A nanobody against a low-complexity protein from Chlorobiales

An arginine stands out from one strand of our target, a low-complexity protein from Chlorobiales. It shares the site with two tyrosines, a histidine, a leucine and a lysine, bordered by largely polar loops.

The target sequence is: MRYLSDRDLWMLIALSSVGEHFRPLNFQGADLSGAHLKHAFLQNANFTDANLSGADLEKANLYQAYLHDANFSGANLQGADLSNAYIRGTNFRGADLRGTNFSGALIKDADFTDAKIDIKTKGLY

The starting nanobody is: QVQLQESGGGLVQPGGSLRLSCAASGSISNYLELGWYRQPPGKQREWVATITDRGMTIYADSVKGRFAISRDNAKNTVYLQMNDLKPEDTAVYYCNAANTDDDSWGQGTQVTVSS

Co-folded model of the target and the binder:
């Protein structure tokens, strides 16, 4: 079981958006495997070395997120916004990337083996 | 593609400090990531620290609290301040500058930490 429960995660996400200002979350090294994060507002969040394997991030907002060495293996990222994200060494093995937006993202040494992509997936090439 | 040249490596005793510099041949202000990597003897190159175009600094766990990355855009230079050095920090240190279609690497500078 993950150190942080889904309830704890949504509490942190809600608090990061209080008022007119957004405060990016720091999940560096966190175990978020299997987390239920559909539609989550995670702009600019730091997921460096985080484990998001099997997480459900469908249509999550990950605009400008930091994903250095993060593990998204088997994650559902359908329709997620990863535009302008920092993606180096990130593991997307078996992830569902259909409709995912990578426009403007820095993508270096990422692993897309067996990932699902479709015509709506943007910015990978 | 910018050309990168590291300096400031050397031999130091455990607990000592070194400051690495990485001089770029051109502007670094438009690079999305500037970083330091190292290659310990007989091992693969590993990530050490990153500073982004928006000023966020991120560190590998093995160096957090001991190393500090910084940049001076006016001098086109990236720095790595290394404090409390340990024998496991012995490596060739490489500077990196990256954009979506550009990945520039320096030649490396040797850091050796031995008692």
């Amino acid at each position: 079981m993950r150190y942080l429960s889904d309830r704890d995660l949504w509490m942190l996400i809600a608090l990061s958006s209080v008022g007119e200002h957004f405060r990016p979350l720091n999940f560096q090294g966190a175990d978020l495997s299997g987390a239920h994060l559909k539609h989550a507002f995670l702009q600019n969040a730091n997921f460096t070395d985080a484990n998001l394997s099997g997480a459900d991030l469908e249509k999550a907002n990950l605009y400008q997120a930091y994903l250095h060495d993060a593990n998204f293996s088997g994650a559902n990222l359908q329709g997620a916004d990863l535009s302008n994200a920092y993606i180096r060494g990130t593991n997307f093995r078996g992830a569902d990337l259909r409709g995912t937006n990578f426009s403007g993202a820095l993508i270096k040494d990422a692993d897309f083996t067996d990932a699902k992509i479709d015509i709506k997936t943007k910015g990978l090439y | 593609q910018v050309q990168l040249q590291e300096s400031g490596g050397g031999l130091v005793q455990p607990g000592g400090s070194l400051r690495l510099s990485c001089a770029a041949s051109g502007s670094i202000s438009n690079y999305l990531e500037l970083g330091w990597y190292r290659q310990p003897p007989g091992k693969q190159r590993e990530w050490v620290a990153t500073i982004t175009d928006r000023g966020m600094t991120i560190y590998a766990d093995s160096v957090k609290g001991r190393f500090a990355i910084s940049r001076d855009n006016a001098k086109n230079t990236v720095y790595l301040q290394m404090n409390d050095l340990k024998p496991e920090d012995t490596a060739v240190y490489y500077c990196n500058a990256a954009n979506t279609d550009d990945d520039s690497w320096g030649q490396g500078t040797q850091v050796t930490v031995s008692s």

All structures and binding changes here come from computational prediction, with nothing measured in the lab. Numbering runs sequentially along each chain and follows no antibody scheme. Each mutant is built on, and compared with, the best design so far, the parent.

Thr100Val changes a CDR3 residue whose backbone hydrogen-bonds to target Lys108. In the model, it appears detrimental to binding. The mutant cannot be placed reliably, and since valine keeps the same backbone, that bond does not explain the loss.

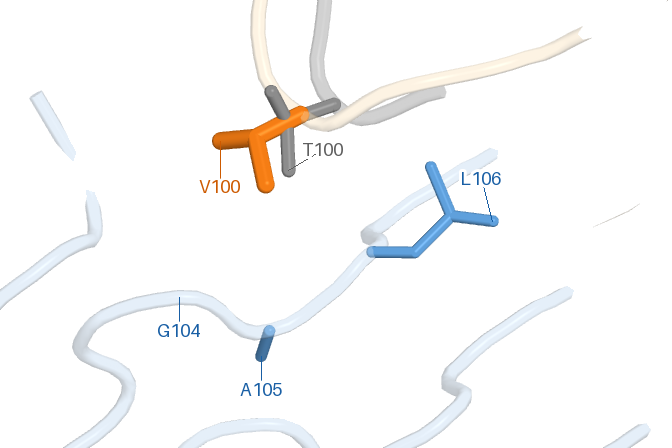
Thr100Val near target Gly104, Ala105 and Leu106, with the old side chain gray, the new one orange and target residues blue. Here and below, any dashes link polar atoms that lie close in one sampled model; the description keeps to bonds found in a majority of the models.

Glu33Asp/Arg54Tyr/Ile58Leu spans two loops. In CDR1, Glu33 forms a salt bridge with target Arg88, hydrogen-bonds to His68 and rests against Tyr86 and Leu106. In CDR2, Arg54 lies on target Gln64 and Tyr86, hydrogen-bonding to the latter, while Ile58 meets target Tyr66. Predicted affinity after these substitutions is greatly reduced. No convincing complex emerges. The shorter aspartate may fail to reach Arg88, though any of the three could be responsible.

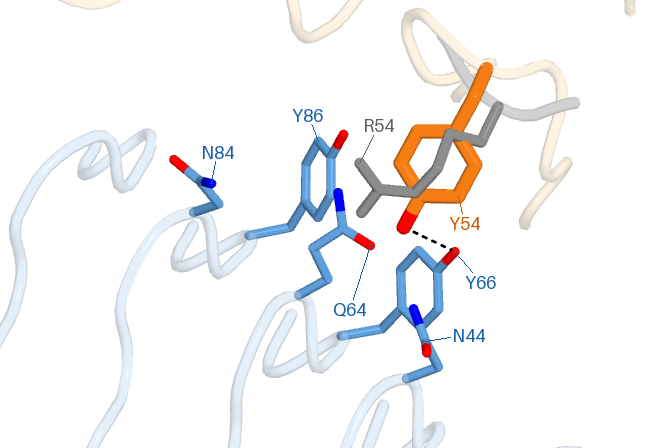
Arg54Tyr among target Gln64, Tyr66 and Tyr86.

Thr100Lys puts a long, positive side chain where the CDR3 backbone meets target Lys108. The expected effect on affinity is strongly detrimental. The binding geometry becomes uncertain, and the parent's contacts offer no clear reason.

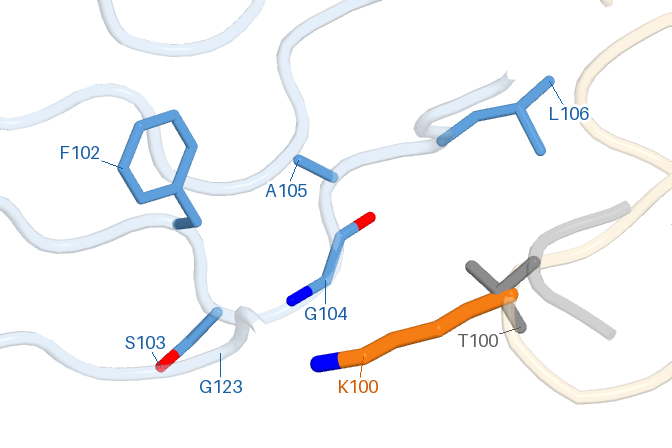
Thr100Lys near target Ser103, Gly104, Ala105 and Leu106.

Arg54Lys/Met56Ile/Ile58Thr alters CDR2, where Arg54 engages target Gln64 and Tyr86, Met56 grazes target Asn46, and Ile58 leans on target Tyr66. Our calculations indicate that the set strongly disfavors complex formation. With no dependable structure, we can only suspect the loss of arginine's hydrogen-bonding geometry or of isoleucine's nonpolar bulk.

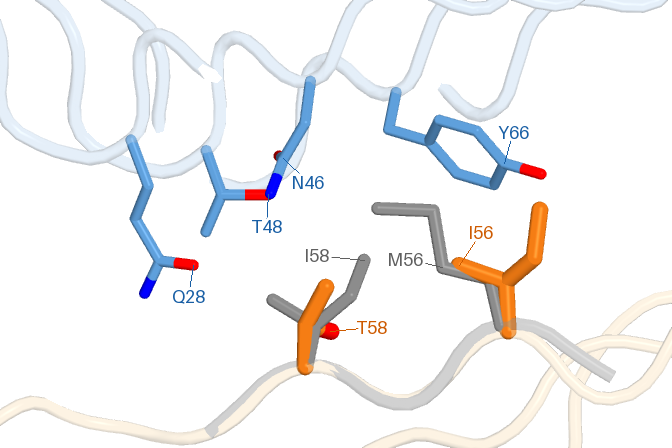
Ile58Thr and Met56Ile overlaid on the parent's pose, near target Asn46, Thr48 and Tyr66.

Leu32Ile/Glu33Leu/Asn99Ile replaces the leucine against target Leu106, the glutamate paired with target Arg88, and a CDR3 asparagine whose backbone bonds to target Lys108. Given these substitutions, the model expects much diminished binding. It finds no clear docking arrangement. Leucine cannot form the salt bridge, a plausible cause that this mutant does not isolate.

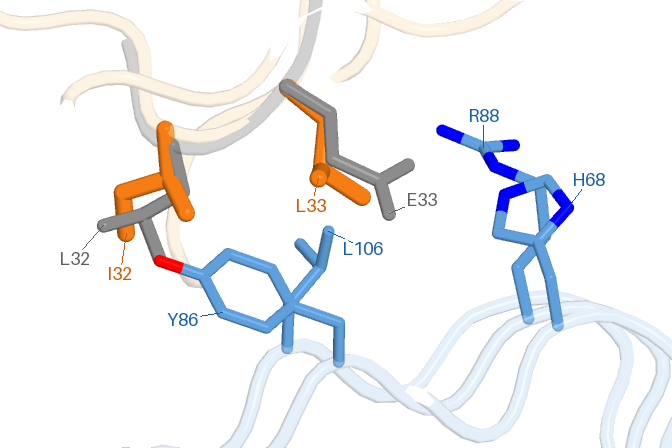
Glu33Leu and Leu32Ile overlaid on the parent's pose, near target His68, Tyr86, Arg88 and Leu106.

Asp102Glu lengthens a CDR3 acid that only brushes target Lys108. If tested, it is predicted to come out about level with the parent. Glutamate makes the same glancing contact, so the extra methylene probably adds little, and Asp102 stays.

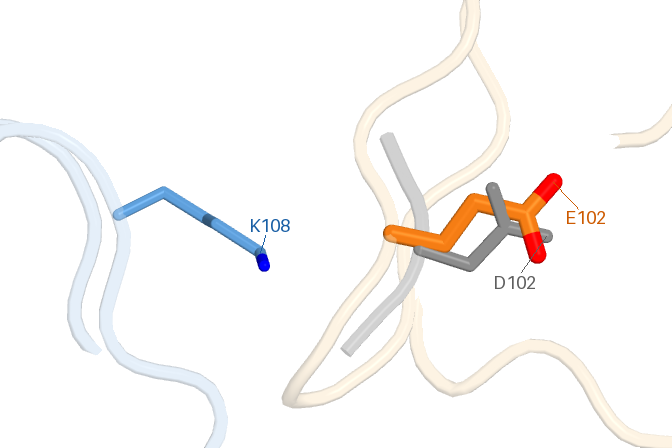
Asp102Glu beside target Lys108.

Arg54Leu puts a hydrocarbon in place of the arginine lying on target Gln64 and Tyr86. It appears highly detrimental to modelled binding. No trustworthy complex results. Leucine could offer packing but no side-chain hydrogen bond, which suggests that this spot needs a polar group.

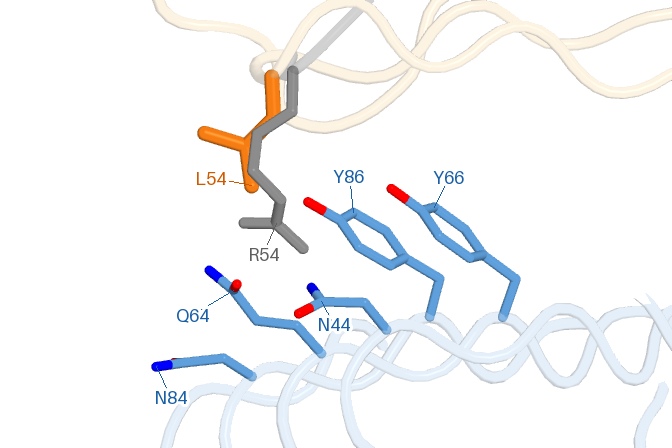
Arg54Leu among target Gln64, Tyr66 and Tyr86.

Arg54Gly removes that same side chain from target Gln64 and Tyr86 altogether. Computed affinity after the substitution is sharply reduced. The nanobody has no settled position, perhaps because glycine both gives up the contacts and loosens CDR2.

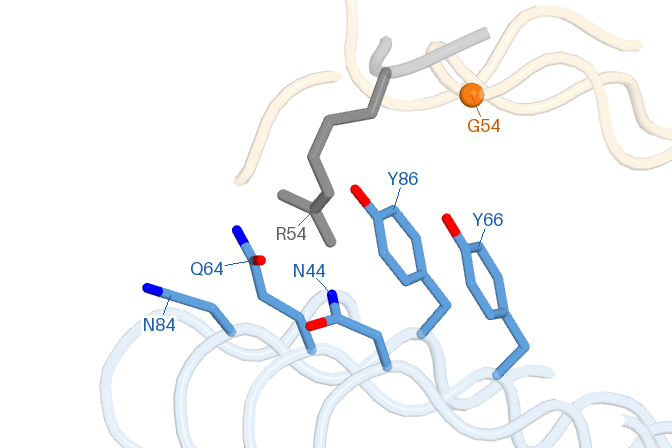
Arg54Gly among target Gln64, Tyr66 and Tyr86.

Arg54Asp reverses the charge facing target Gln64 and Tyr86. Essentially no effect on affinity is expected. The aspartate hydrogen-bonds to target Tyr66 instead, and binder Asp103 settles against target Lys108. A bond to one of the tyrosines therefore seems to matter more than positive charge. The parent keeps Arg54.

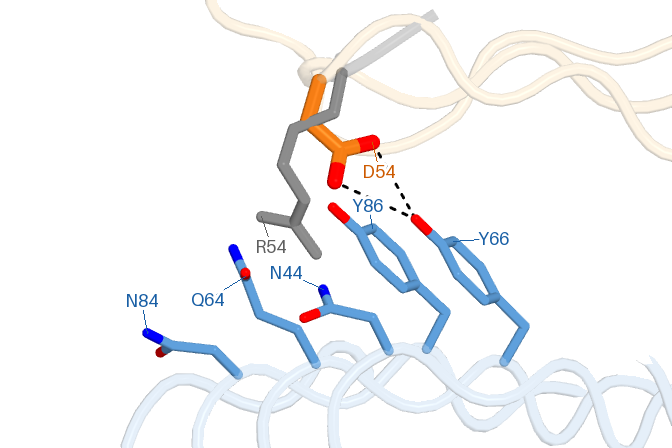
Arg54Asp among target Gln64, Tyr66 and Tyr86.

Asp102Arg reverses the charge of the residue skimming target Lys108. The calculations indicate that it disfavors complex formation. The new contacts cannot be read reliably, but repulsion from the lysine would fit, given that glutamate is tolerated here.

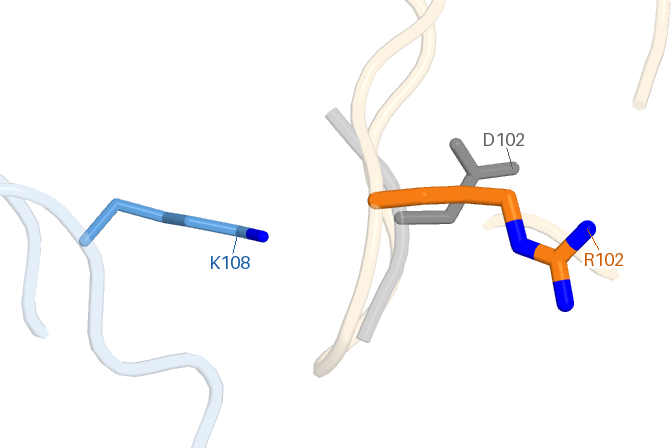
Asp102Arg beside target Lys108.

Ser29Glu/Asp53Asn/Arg54Asp changes a CDR1 serine with no lasting target contact, along with the CDR2 neighbours that both hydrogen-bond to target Tyr86. Given this set, the model expects far weaker binding. It yields no well-defined complex. Because Arg54Asp alone is neutral, the cost presumably comes from the other substitutions or from their combination with it.

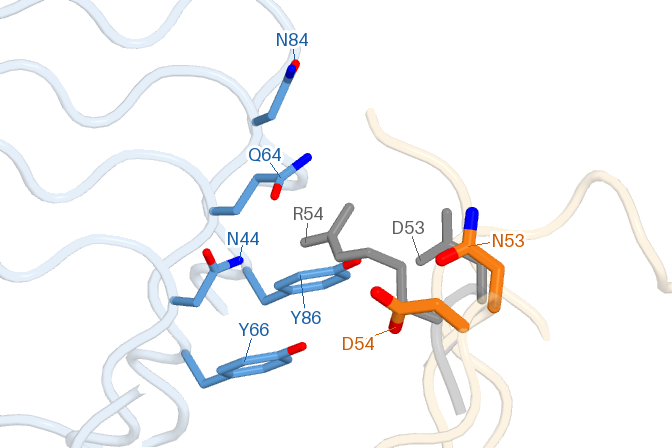
Arg54Asp and Asp53Asn overlaid on the parent's pose, near target Gln64, Tyr66 and Tyr86.

Asp53Glu/Asn99Thr/Asp103Thr involves, respectively, a hydrogen bond to target Tyr86, a backbone bond to target Lys108 and a CDR3 salt bridge to target Arg88. If tested, it is predicted to finish far behind the parent, which is still the starting design. Its placement is unresolved. Threonine cannot replace the charge of Asp103, which may account for part of the loss.

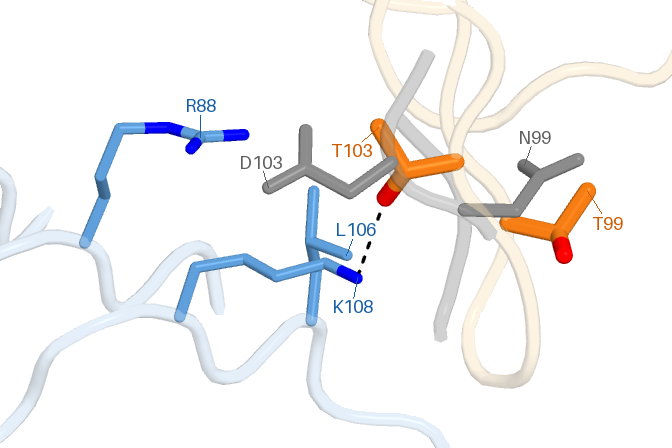
Asp103Thr and Asn99Thr near target Arg88, Leu106 and Lys108.

Met56Arg/Asn99Ser/Thr100Lys changes the methionine grazing target Asn46 and the CDR3 residues whose backbones bond to target Lys108. The combination appears beneficial to predicted binding and becomes the parent. Arg56 hydrogen-bonds to the backbone of target Asn44, Ser99 lightly touches target Leu106, and Lys100 pairs backbone to backbone with target Ile107 and Lys108. Binder Asp103 also gains packing and a salt bridge with Lys108. The benefit may come from the new CDR2 anchor, a better seating of CDR3 along the target strand, or both. No single substitution can take the credit, and since Thr100Lys alone does so poorly, its effect evidently depends on its company.

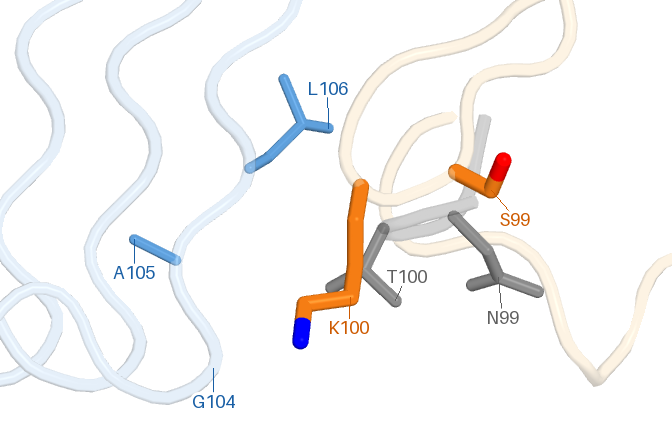
Thr100Lys and Asn99Ser near target Gly104, Ala105 and Leu106.

Thr52Tyr enlarges a CDR2 residue resting on target Tyr66 and Tyr86. Predicted affinity after the substitution is improved, and this mutant becomes the parent. Tyr52 meets the same tyrosines, and its broad ring probably covers them better than threonine can. The surroundings adjust too. Binder Tyr37 now lies against target His68, while binder Arg54 hydrogen-bonds to target Tyr66 and binder Arg56 leans on that ring. In exchange, binder Glu33 leaves target Tyr86, and binder Thr50 loses its hydrogen bond and packing with Tyr66.

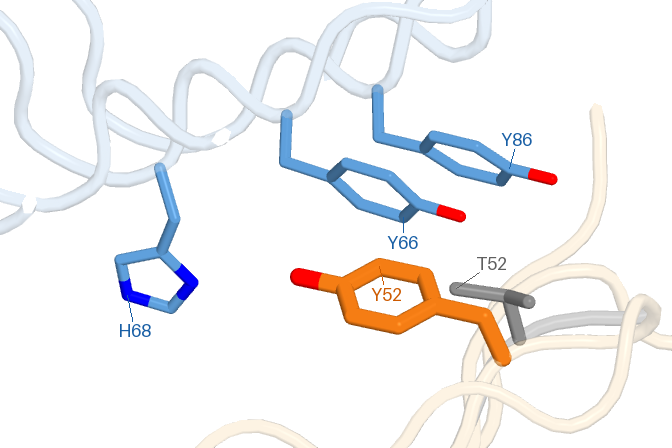
Thr52Tyr beside target Tyr66, His68 and Tyr86.

Asp53Arg/Ile58Thr/Ala98Phe replaces the aspartate bonded to target Tyr86, the isoleucine on target Asn46 and Tyr66, and a CDR3 alanine just reaching target Arg88, Leu106 and Lys108. The computed effect on affinity is severely detrimental. No credible arrangement is found. Phenylalanine might crowd the space that alanine occupies, and Ile58Thr has featured in a loss before, but the causes cannot be separated.

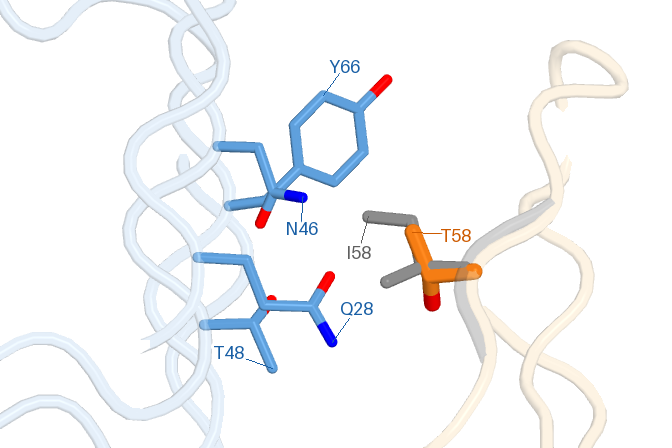
Ile58Thr overlaid on the parent's pose, near target Asn46, Thr48 and Tyr66.

Asp103Ser neutralizes an acid that pairs with target Arg88 and lies against Lys108, while sitting near the like charge of target Asp109. Our calculations indicate that it strongly disfavors complex formation. Serine still contacts Lys108, and binder Arg54 regains packing on target Tyr86, but the salt bridge is gone. That pairing seems worth much more than any relief from repulsion by Asp109.

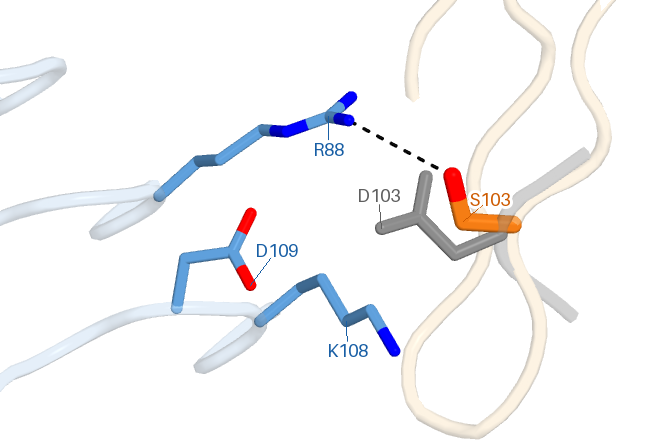
Asp103Ser near target Arg88, Lys108 and Asp109.

Arg54His exchanges an arginine that, in this parent, rests on target Gln64 and hydrogen-bonds to both it and Tyr66. Given histidine, the model expects essentially unaltered binding, so Arg54 stays. The ring sits against target Tyr66 and hydrogen-bonds to Tyr66 and Tyr86. Like aspartate, it apparently compensates through polar contacts that leucine and glycine cannot make. Tyrosine and lysine, seen only alongside other substitutions, cannot be judged separately.

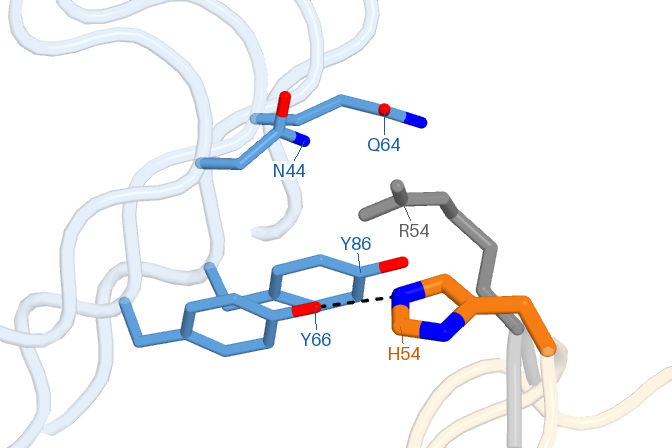
Arg54His among target Gln64, Tyr66 and Tyr86.

Glu33Gln swaps acid for amide in the residue paired with target Arg88 and lying on Leu106. It appears very detrimental to predicted binding. The complex is no longer well defined. Glutamine keeps nearly the same shape and can still hydrogen-bond, so the missing charge is the likeliest cause.

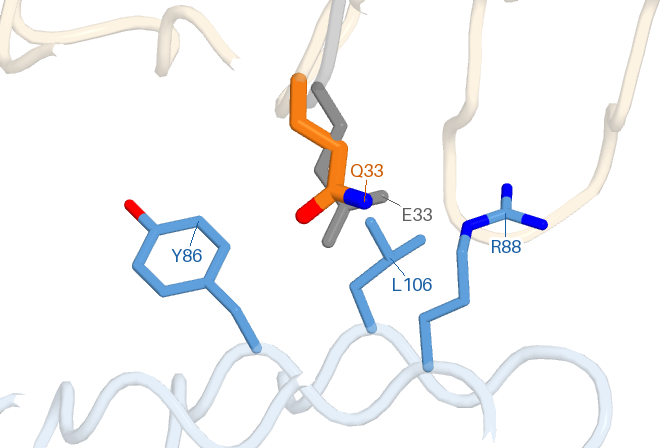
Glu33Gln overlaid on the parent's pose, near target Tyr86, Arg88 and Leu106.

Glu33Val sets a short, branched hydrocarbon where the glutamate meets target Arg88 and Leu106. Modelled affinity after this change is greatly reduced. Again there is no reliable placement, and any nonpolar contact with Leu106 presumably cannot make up for the salt bridge.

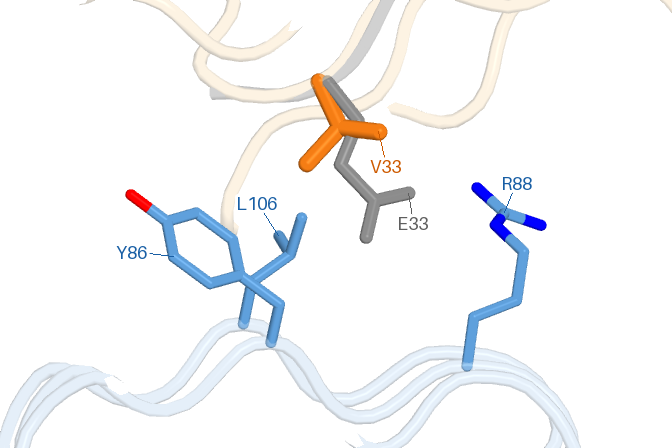
Glu33Val overlaid on the parent's pose, near target Tyr86, Arg88 and Leu106.

The best design overall carries Thr52Tyr/Met56Arg/Asn99Ser/Thr100Lys. Its interface is modelled with confidence, and its predicted binding is far better than that of the starting nanobody.

Its sequence is: QVQLQESGGGLVQPGGSLRLSCAASGSISNYLELGWYRQPPGKQREWVATIYDRGRTIYADSVKGRFAISRDNAKNTVYLQMNDLKPEDTAVYYCNAASKDDDSWGQGTQVTVSS

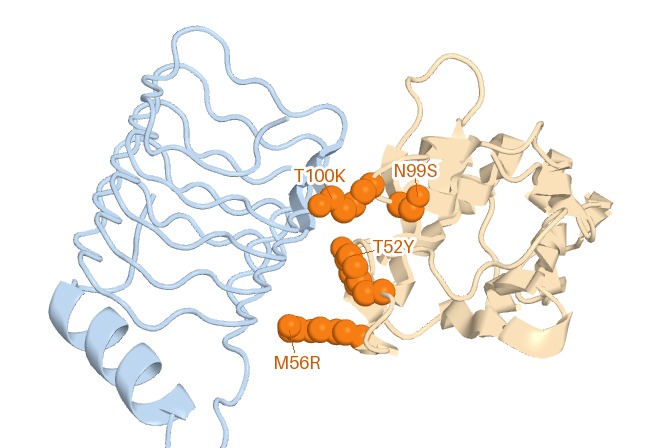
The final complex, with the target pale blue, the binder pale orange and side chains that differ from the start as orange spheres.

The predictions favor a binder that meets target Arg88 with acids, Glu33 and Asp103, supported by a hydrogen bond from binder Asn96. Over target Tyr66 and Tyr86, they favor tyrosine at binder position 52 and a hydrogen-bonding side chain at 54, where aspartate and histidine each roughly match arginine. Binder Arg56, Ser99 and Lys100 are favored as a set, with the arginine reaching the backbone of target Asn44 and the other two bonding through their own backbones to target Lys108.

The modelled interface also keeps binder Leu32 on target Leu106, Asp53 on target Tyr86, Ile58 on target Tyr66, and framework Tyr37 and Trp47 on target His68, though no mutant isolates their contributions. The predictions argue against neutralizing binder position 33 or 103, putting leucine or glycine at 54, placing arginine at 102 beside target Lys108, or changing Thr100 to valine or lysine on its own.